# Swapping side chains in a minibinder for a histidine kinase

The target was a histidine kinase from Novosphingobium sp., possibly a single domain of it.

Target sequence: MDEDTAELVSHLCTRIGIIMEDASVVALTLGSSDAEQRADGLQQLERSAMQISRLLQAALALHEGGRPELDHPT

Starting binder: MKKEEKKEILEEVKKIMVKREKHKGKKGGKKVKNKKDVKRIEELIERIDEIDEKFKELIKSDDDENYKYLYAIISFHLAMIKSMLETLLKA

Predicted complex (target, then binder):
């Protein structure tokens, strides 16, 4: 994988980590939330999961596209 | 991985563990009994499992182990979020 592609994948994974950290904070507060706050927190978790899934799909696509061929039996 | 990048990641993990300890001590969590909310939480758990599987796929294909440390952090977060959601379901 070339250096530019590897850097882009790394940035996507870092972004995923940031979103995941924020989602962890939301998840930790759900137990002490009232019904309205819990609904808002669940909605935020749903949005975070969608964002992470999209970023991860992009990272996988870039990694596969730039990766050397796997072992080939000869 | 650079020393400075590793230090930043470790400091971030420390912050998360301190915050988790604080919330753990404030546990007054109520079981979620609304059937609509239970389904939302179950679907979130399924999505978290899917994200974890996809991330493992990325790490498995990472021959140079470029993302191993970052995955450890992300895997920790996924496990923590899933645990909190399961706690809401069980009471």

Every structure and binding effect here was computed, and none was measured.

## 1. Along the third helix

We began with Y67L + L70Q + I74L + M84I, and the variant ranked higher than the starting design. Binder Tyr67 had hydrogen-bonded to the backbone of target Ala6 and rested on Val9 and Ser10, whereas leucine met target Cys13. Binder Leu74 moved from target Ile16 and Gly17 to Met20, a natural hydrophobic partner, while the other swapped positions kept their neighbours. No swap could be credited alone. Together they entered the template, our running best design.

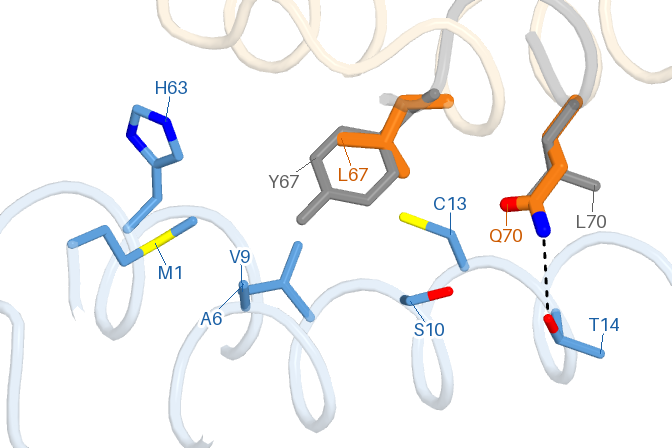
Y67L and L70Q near target Ala6, Val9, Ser10 and Cys13, with old side chains gray, new ones orange and target residues blue. Dashes in these pictures mark polar contacts in a single prediction; some don't hold up in repeat predictions, and the text doesn't count them.

## 2. Positions 10, 31 and 54

L10R + K31E + K54N ranked about the same, so the template stayed. Binder position 10 remained off the interface, and Glu31 only grazed target Ala35. Binder Asn54 lay against target Leu56 and Leu60 as lysine had, suggesting that a shorter, uncharged side chain could serve there.

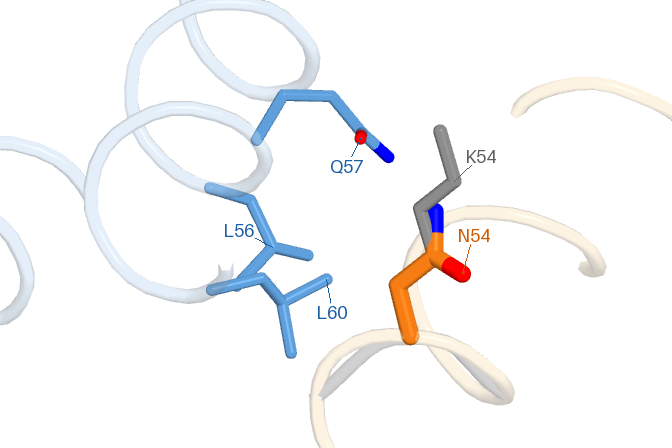
K54N beside target Leu56, Gln57 and Leu60.

## 3. Position 10 alone

With L10A, the modelled interface improved, and we had a new template. Yet neither leucine nor alanine made steady contact with the target. The pose shifted: binder Asp37 and Arg40 settled against target Leu42, Asp37 also reached Arg38, and contacts with target Ala49 were lost. Perhaps the smaller side chain let the binder's helices sit differently, but the contacts did not establish why this helped.

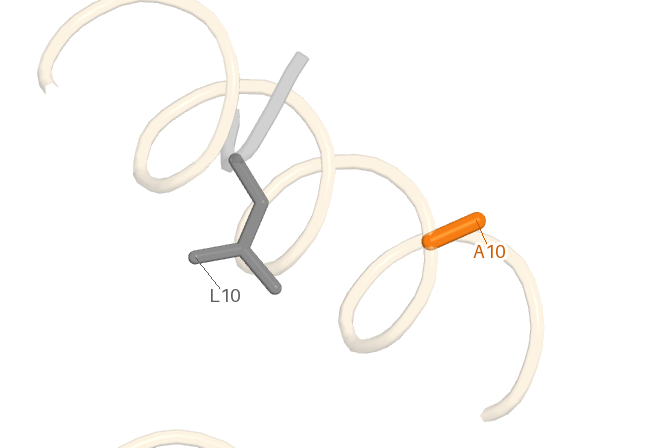
L10A, with the old binder laid onto the new pose and no target residue close enough to draw.

## 4. Positions 20, 64, 70 and 78

R20E + D64Q + Q70E + L78P ranked far lower and was dropped. Binder Glu70 kept the hydrogen bond to target Ser10 but no longer nestled against it or Cys13. Binder Pro78 still touched target Met20, although proline lacks the backbone NH that a helix needs. Strain in the third helix was therefore a plausible cause, if not an isolated one.

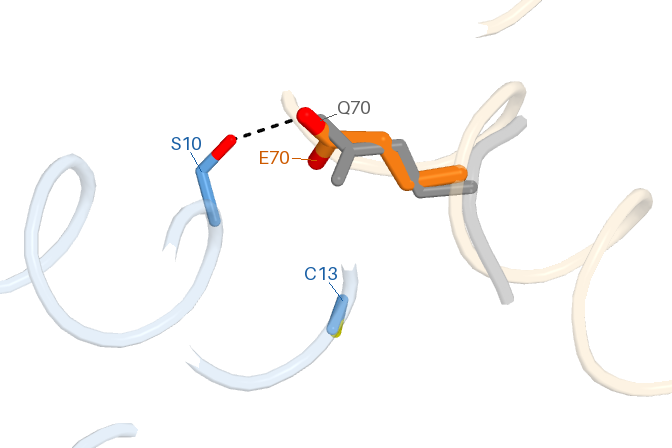
Q70E beside target Ser10 and Cys13.

## 5. Positions 58, 74, 81 and 85

Next came L58D + L74D + I81Y + L85G, a much poorer predicted binder, which we set aside. It had no reliable pose, so only the old contacts could guide us. Binder Leu58 had covered target Leu60 and His63, and Leu74 had covered Cys13, Ile16 and Met20. Aspartates would bring charge onto these largely oily surfaces. Tyrosine may also have crowded target Met20 and Ser24, where binder Ile81 had fitted, and glycine tends to loosen helices.

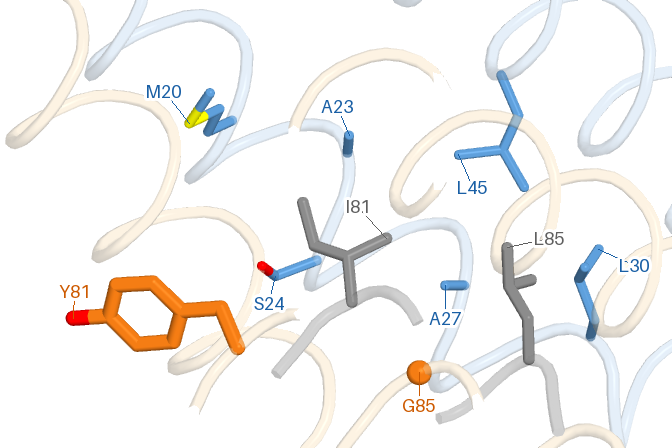
I81Y and L85G laid onto the earlier pose, near target Met20, Ala23, Ser24, Ala27, Leu30 and Leu45.

## 6. Positions 22, 32, 55 and 77

K22W + V32I + F55V + H77K ranked better and became the template. Binder Lys77 gave up histidine's hydrogen bond to target Ser24 and formed a salt bridge with Glu21, while still lying along Met20. Lysine suited that spot, with its hydrocarbon stem and charged tip, though the gain belonged to the whole set. Binder Val55 kept target Leu56 but lost Ile16 and Met20, Ile32 stayed on target Arg38, and Trp22 made no steady contact.

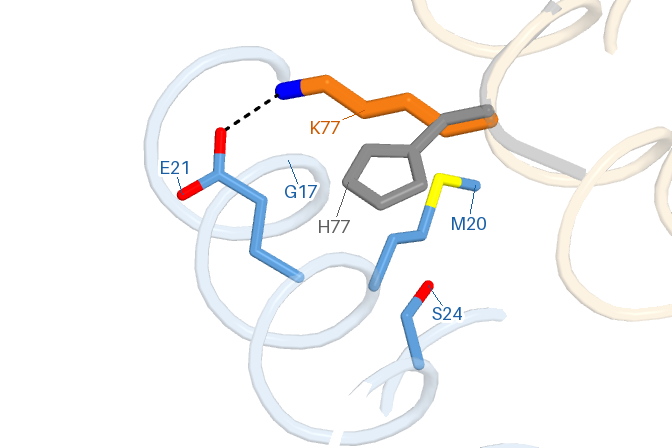
H77K among target Gly17, Met20, Glu21 and Ser24.

## 7. Positions 32, 37, 58 and 67

Under I32V + D37A + L58Y + L67D, the modelled interface deteriorated sharply, and we kept the template. No trustworthy pose emerged. Alanine could not replace binder Asp37's salt bridge to target Arg38, and Asp67 put a charge where leucine had covered target Met1, Ala6, Val9 and Ser10. Binder Tyr58 may also have been too bulky beside target Ala59 and Leu60. Any of these could have contributed.

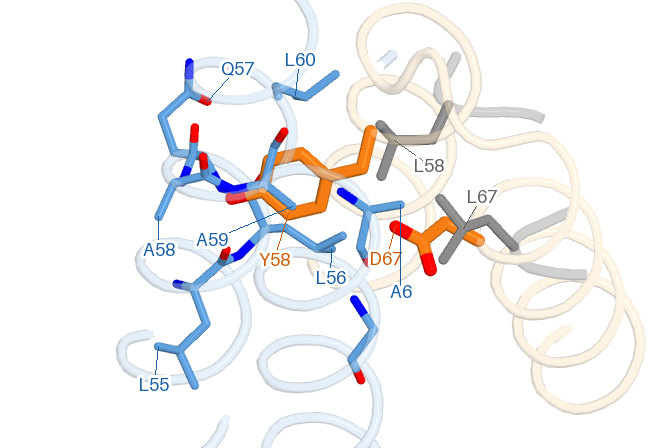
L58Y and L67D laid onto the earlier pose, near target Ala6, Ser10, Leu56, Ala59 and Leu60.

## 8. Positions 57, 62, 67 and 70

E57L + D62G + L67F + Q70V left the ranking essentially unchanged and was not adopted. Binder Phe67 covered target Ala6, Val9 and Ser10 much as leucine had, while Val70 traded a hydrogen bond to target Ser10 for contact with Cys13. Binder Gly62 let go of target His63, but Tyr71 gained a hydrogen bond to it. Gains and losses may have cancelled.

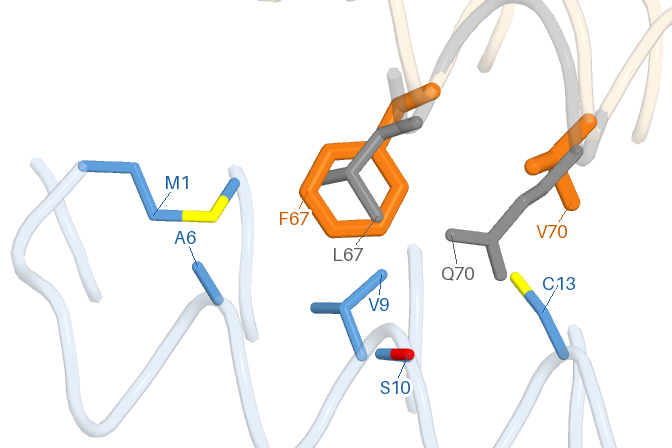
L67F and Q70V near target Met1, Ala6, Val9, Ser10 and Cys13.

## 9. Positions 51, 54 and 62

I51L + K54M + D62E gave a better predicted binder, and all were carried into the template. Binder Leu51 added target Ser53 to its contacts with Ala49, Ile52 and Leu56. Binder Met54 lost lysine's hydrogen bond to target Ser53 but spread across Leu56, Gln57 and Leu60. Binder Glu62, longer than aspartate, hydrogen-bonded to target His63. A closer fit along this target helix probably helped, though the individual shares were unknown.

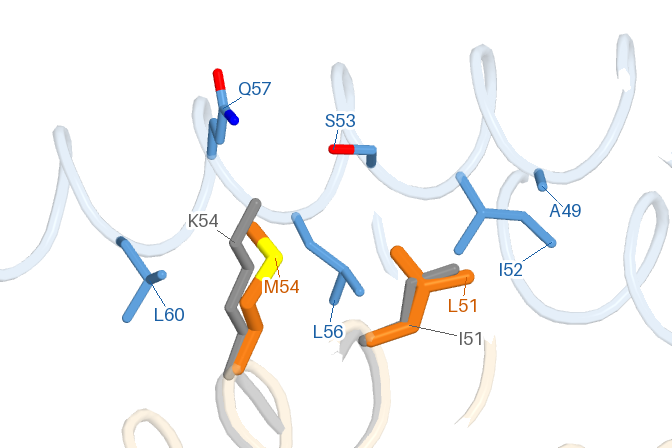
I51L and K54M along target Ala49, Ile52, Ser53, Leu56, Gln57 and Leu60.

## 10. A loop lysine

K26G made no real difference to the ranking, and the template stood. Neither residue at this binder loop position held on to the target, so the lysine seemed dispensable.

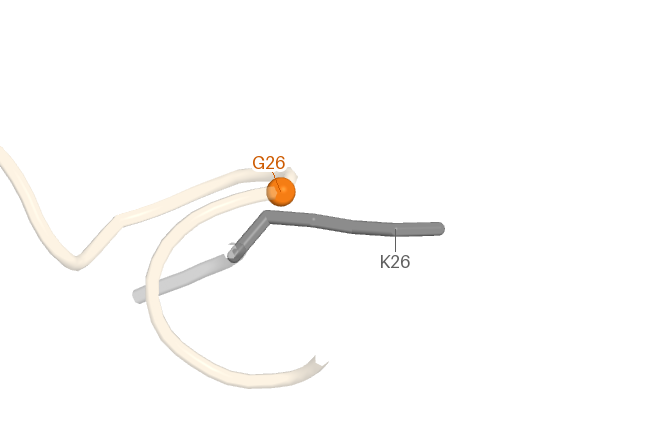
K26G, with no target residue near enough to be shown.

## 11. Position 59

I59Y also ranked level with the template and was left out. The aromatic ring found no steady partner on the target, nor had the isoleucine. Binder Glu62 lost its packing against target His63, at no evident cost.

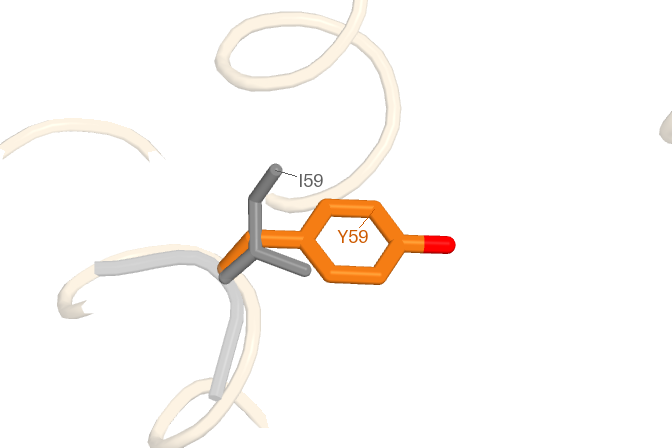
I59Y, with no target residue within drawing range.

## 12. Positions 24, 37, 40 and 67

K24H + D37R + R40A + L67F ranked far worse and was discarded. The binder took a different pose, with Phe67 now against target Ala35, Arg38 and Ala39. In the template, binder Asp37 had paired with target Arg38, and binder Arg40 with target Glu46. Reversing one charge and removing the other plausibly undid this arrangement. Phe67 was a weaker suspect, having been tolerated in variant 8.

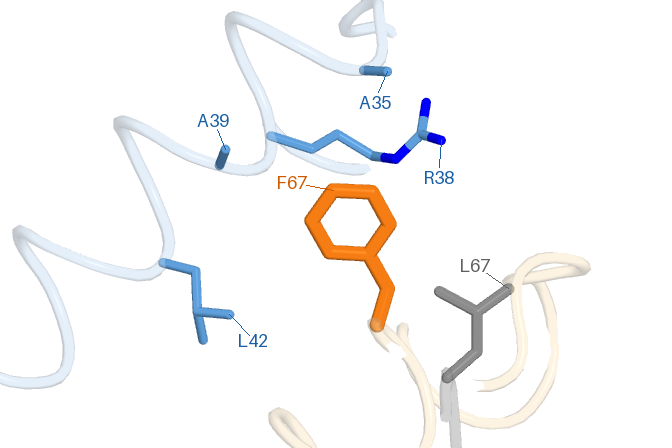
L67F near target Ala35, Arg38, Ala39 and Leu42, with the old binder laid onto the new pose.

## 13. Positions 21, 65 and 88

For E21I + E65P + L88Q the ranking held steady, and so did the template. Binder Ile21 picked up target Leu28. Binder Gln88 stayed on target Leu30 and added hydrogen bonds to the backbone of Ala27 and Gly31, while Pro65 remained out of contact. New hydrogen bonds need not bring a net gain, since they often just replace bonds to water.

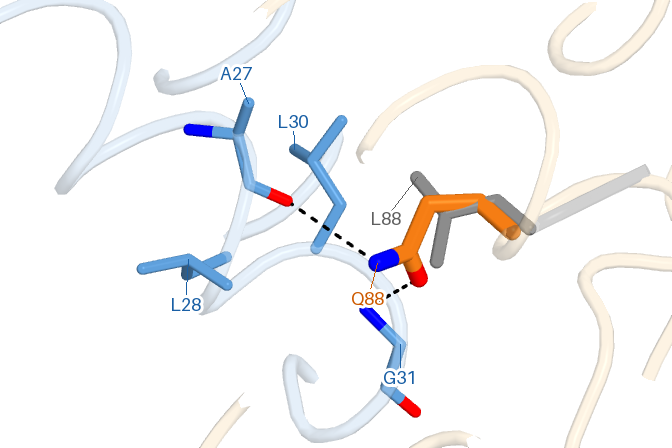
L88Q beside target Ala27, Leu28, Leu30 and Gly31.

## 14. Position 41

I41R, on its own, ranked lower, so isoleucine stayed. Both side chains touched target Leu42, so a lost partner was not the explanation. More likely, a compact hydrocarbon suited that leucine better than a flexible side chain whose charge prefers water.

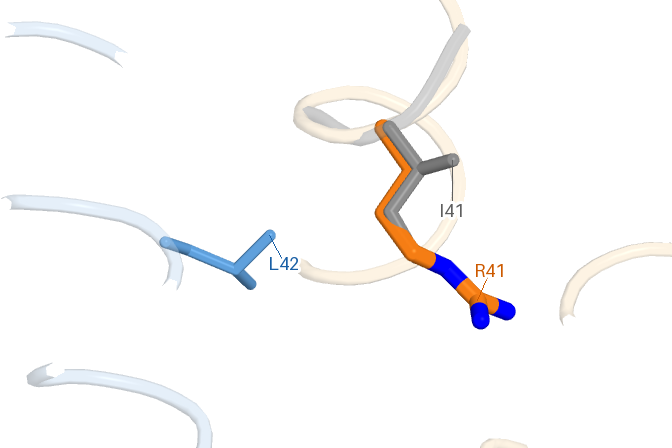
I41R against target Leu42.

## 15. Positions 24, 44, 61 and 66

K24A + L44I + S61N + N66G came out about even with the template, which we retained. Binder Ile44 sat on target Leu45 and Glu46 just as leucine had, suggesting that either shape would do. Binder Ala24 and Asn61 only brushed the target, and Gly66 made no steady contact.

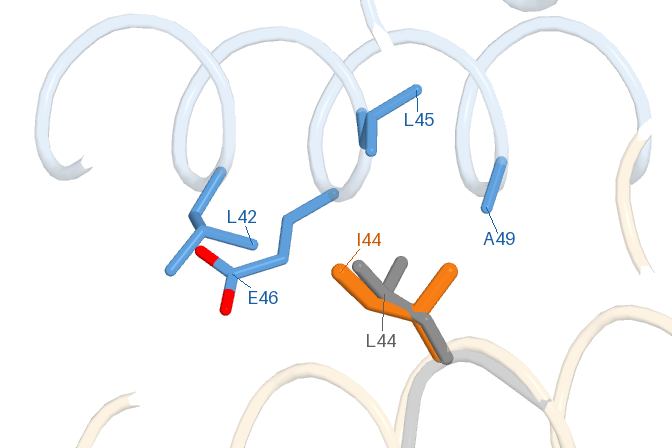
L44I near target Leu42, Leu45, Glu46 and Ala49.

## 16. Positions 24, 31, 40 and 85

K24R + K31P + R40F + L85H was a poorer predicted binder and went no further. Binder Phe40 lay on target Leu42 and Glu46 but could not make arginine's salt bridge, and His85 brought a polar ring against target Leu45. The other swaps stayed off the interface. The missing bridge echoed variant 12, though neither case isolated it.

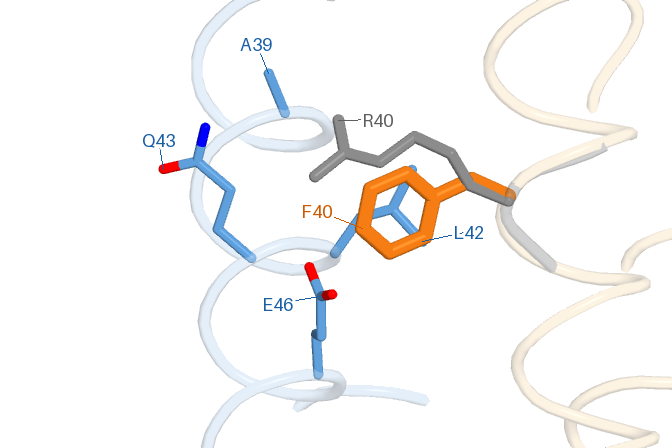
R40F among target Ala39, Leu42, Gln43 and Glu46.

## 17. Positions 32, 54, 61 and 73

With I32V + M54K + S61N + I73Q, the ranking scarcely moved, and the template was kept. Binder Lys54 regained its hydrogen bond to target Ser53 and matched methionine's other contacts, hinting that methionine was not essential to variant 9's gain. Binder Val32 lost target Leu30 but held Arg38, and Asn61 made a backbone hydrogen bond to target His63.

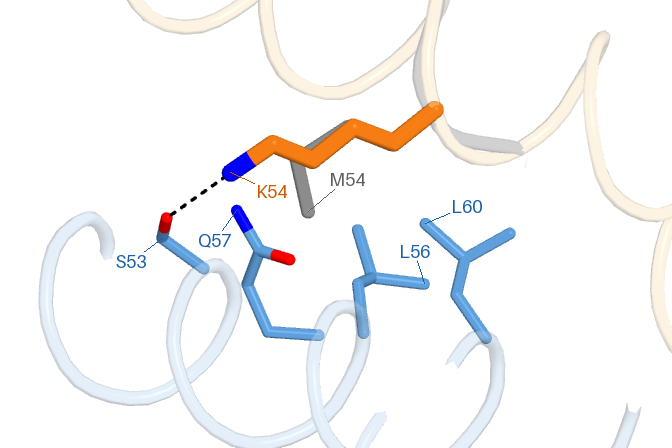
M54K beside target Ser53, Leu56, Gln57 and Leu60.

## 18. Positions 12, 46 and 80

E12G + E46K + M80V ranked on a par with the template and was not taken up. None of these binder positions had been in steady contact with the target, and afterwards only Val80 skimmed target Ser24, which probably explained the indifference.

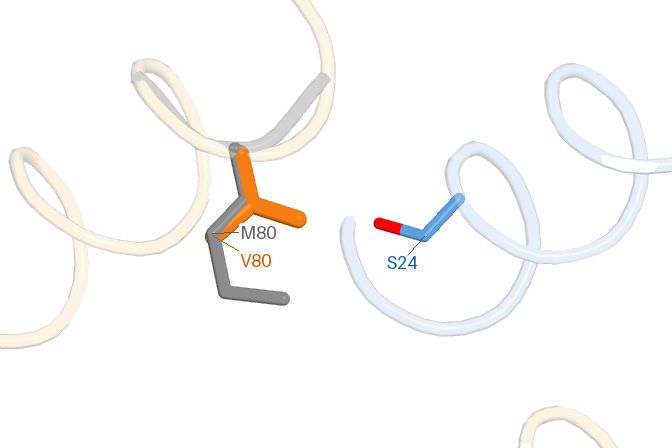
M80V near target Ser24.

## What the target wants

The best design was variant 9, which also carried the swaps of variants 1, 3 and 6. It ranked far higher than the start, with a confidently predicted interface.

Final binder: MKKEEKKEIAEEVKKIMVKREWHKGKKGGKKIKNKKDVKRIEELIERIDELDEMVKELIKSEDDENLKYQYAILSFKLAMIKSILETLLKA

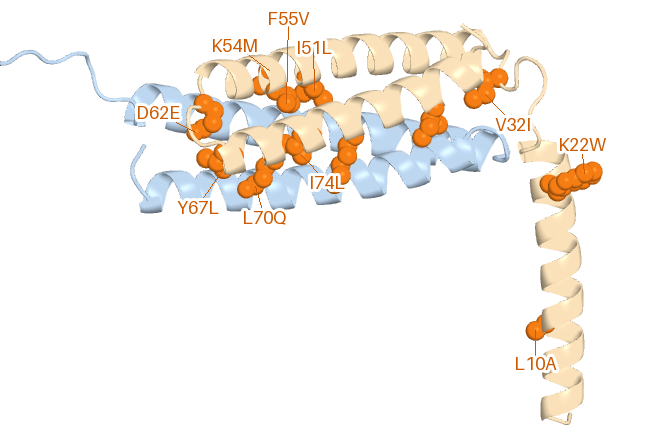
The final complex, with the target pale blue, the binder pale orange and side chains that differ from the start as orange spheres.

The predictions favored hydrophobic side chains along two binder helices. On the second helix, Ile41 and Leu44 covered target Leu42 and Leu45, while Leu51, Val55 and Leu58 followed the target from Ala49 to Leu60. On the third, Leu67 met target Val9, Leu74, Leu78 and Ile81 gathered around target Met20, and Ile84 lay on target Ala27 and Leu28.

Around that surface, they favored matched polar partners: binder Asp37 for target Arg38, binder Arg40 for target Glu46, binder Lys77 for target Glu21, and binder Glu62 and Tyr71 for target His63. Binder positions 54, 70 and 88 appeared to accept either polar or nonpolar side chains. Swaps away from the interface often mattered little, but alanine at binder position 10 was preferred to leucine.

The predictions argued against arginine at binder position 41. Less certainly, because these swaps came in groups, they argued against aspartate at binder positions 58, 67 and 74, proline or glycine within the third helix's binding face, and giving up the salt bridges of binder Asp37 and Arg40.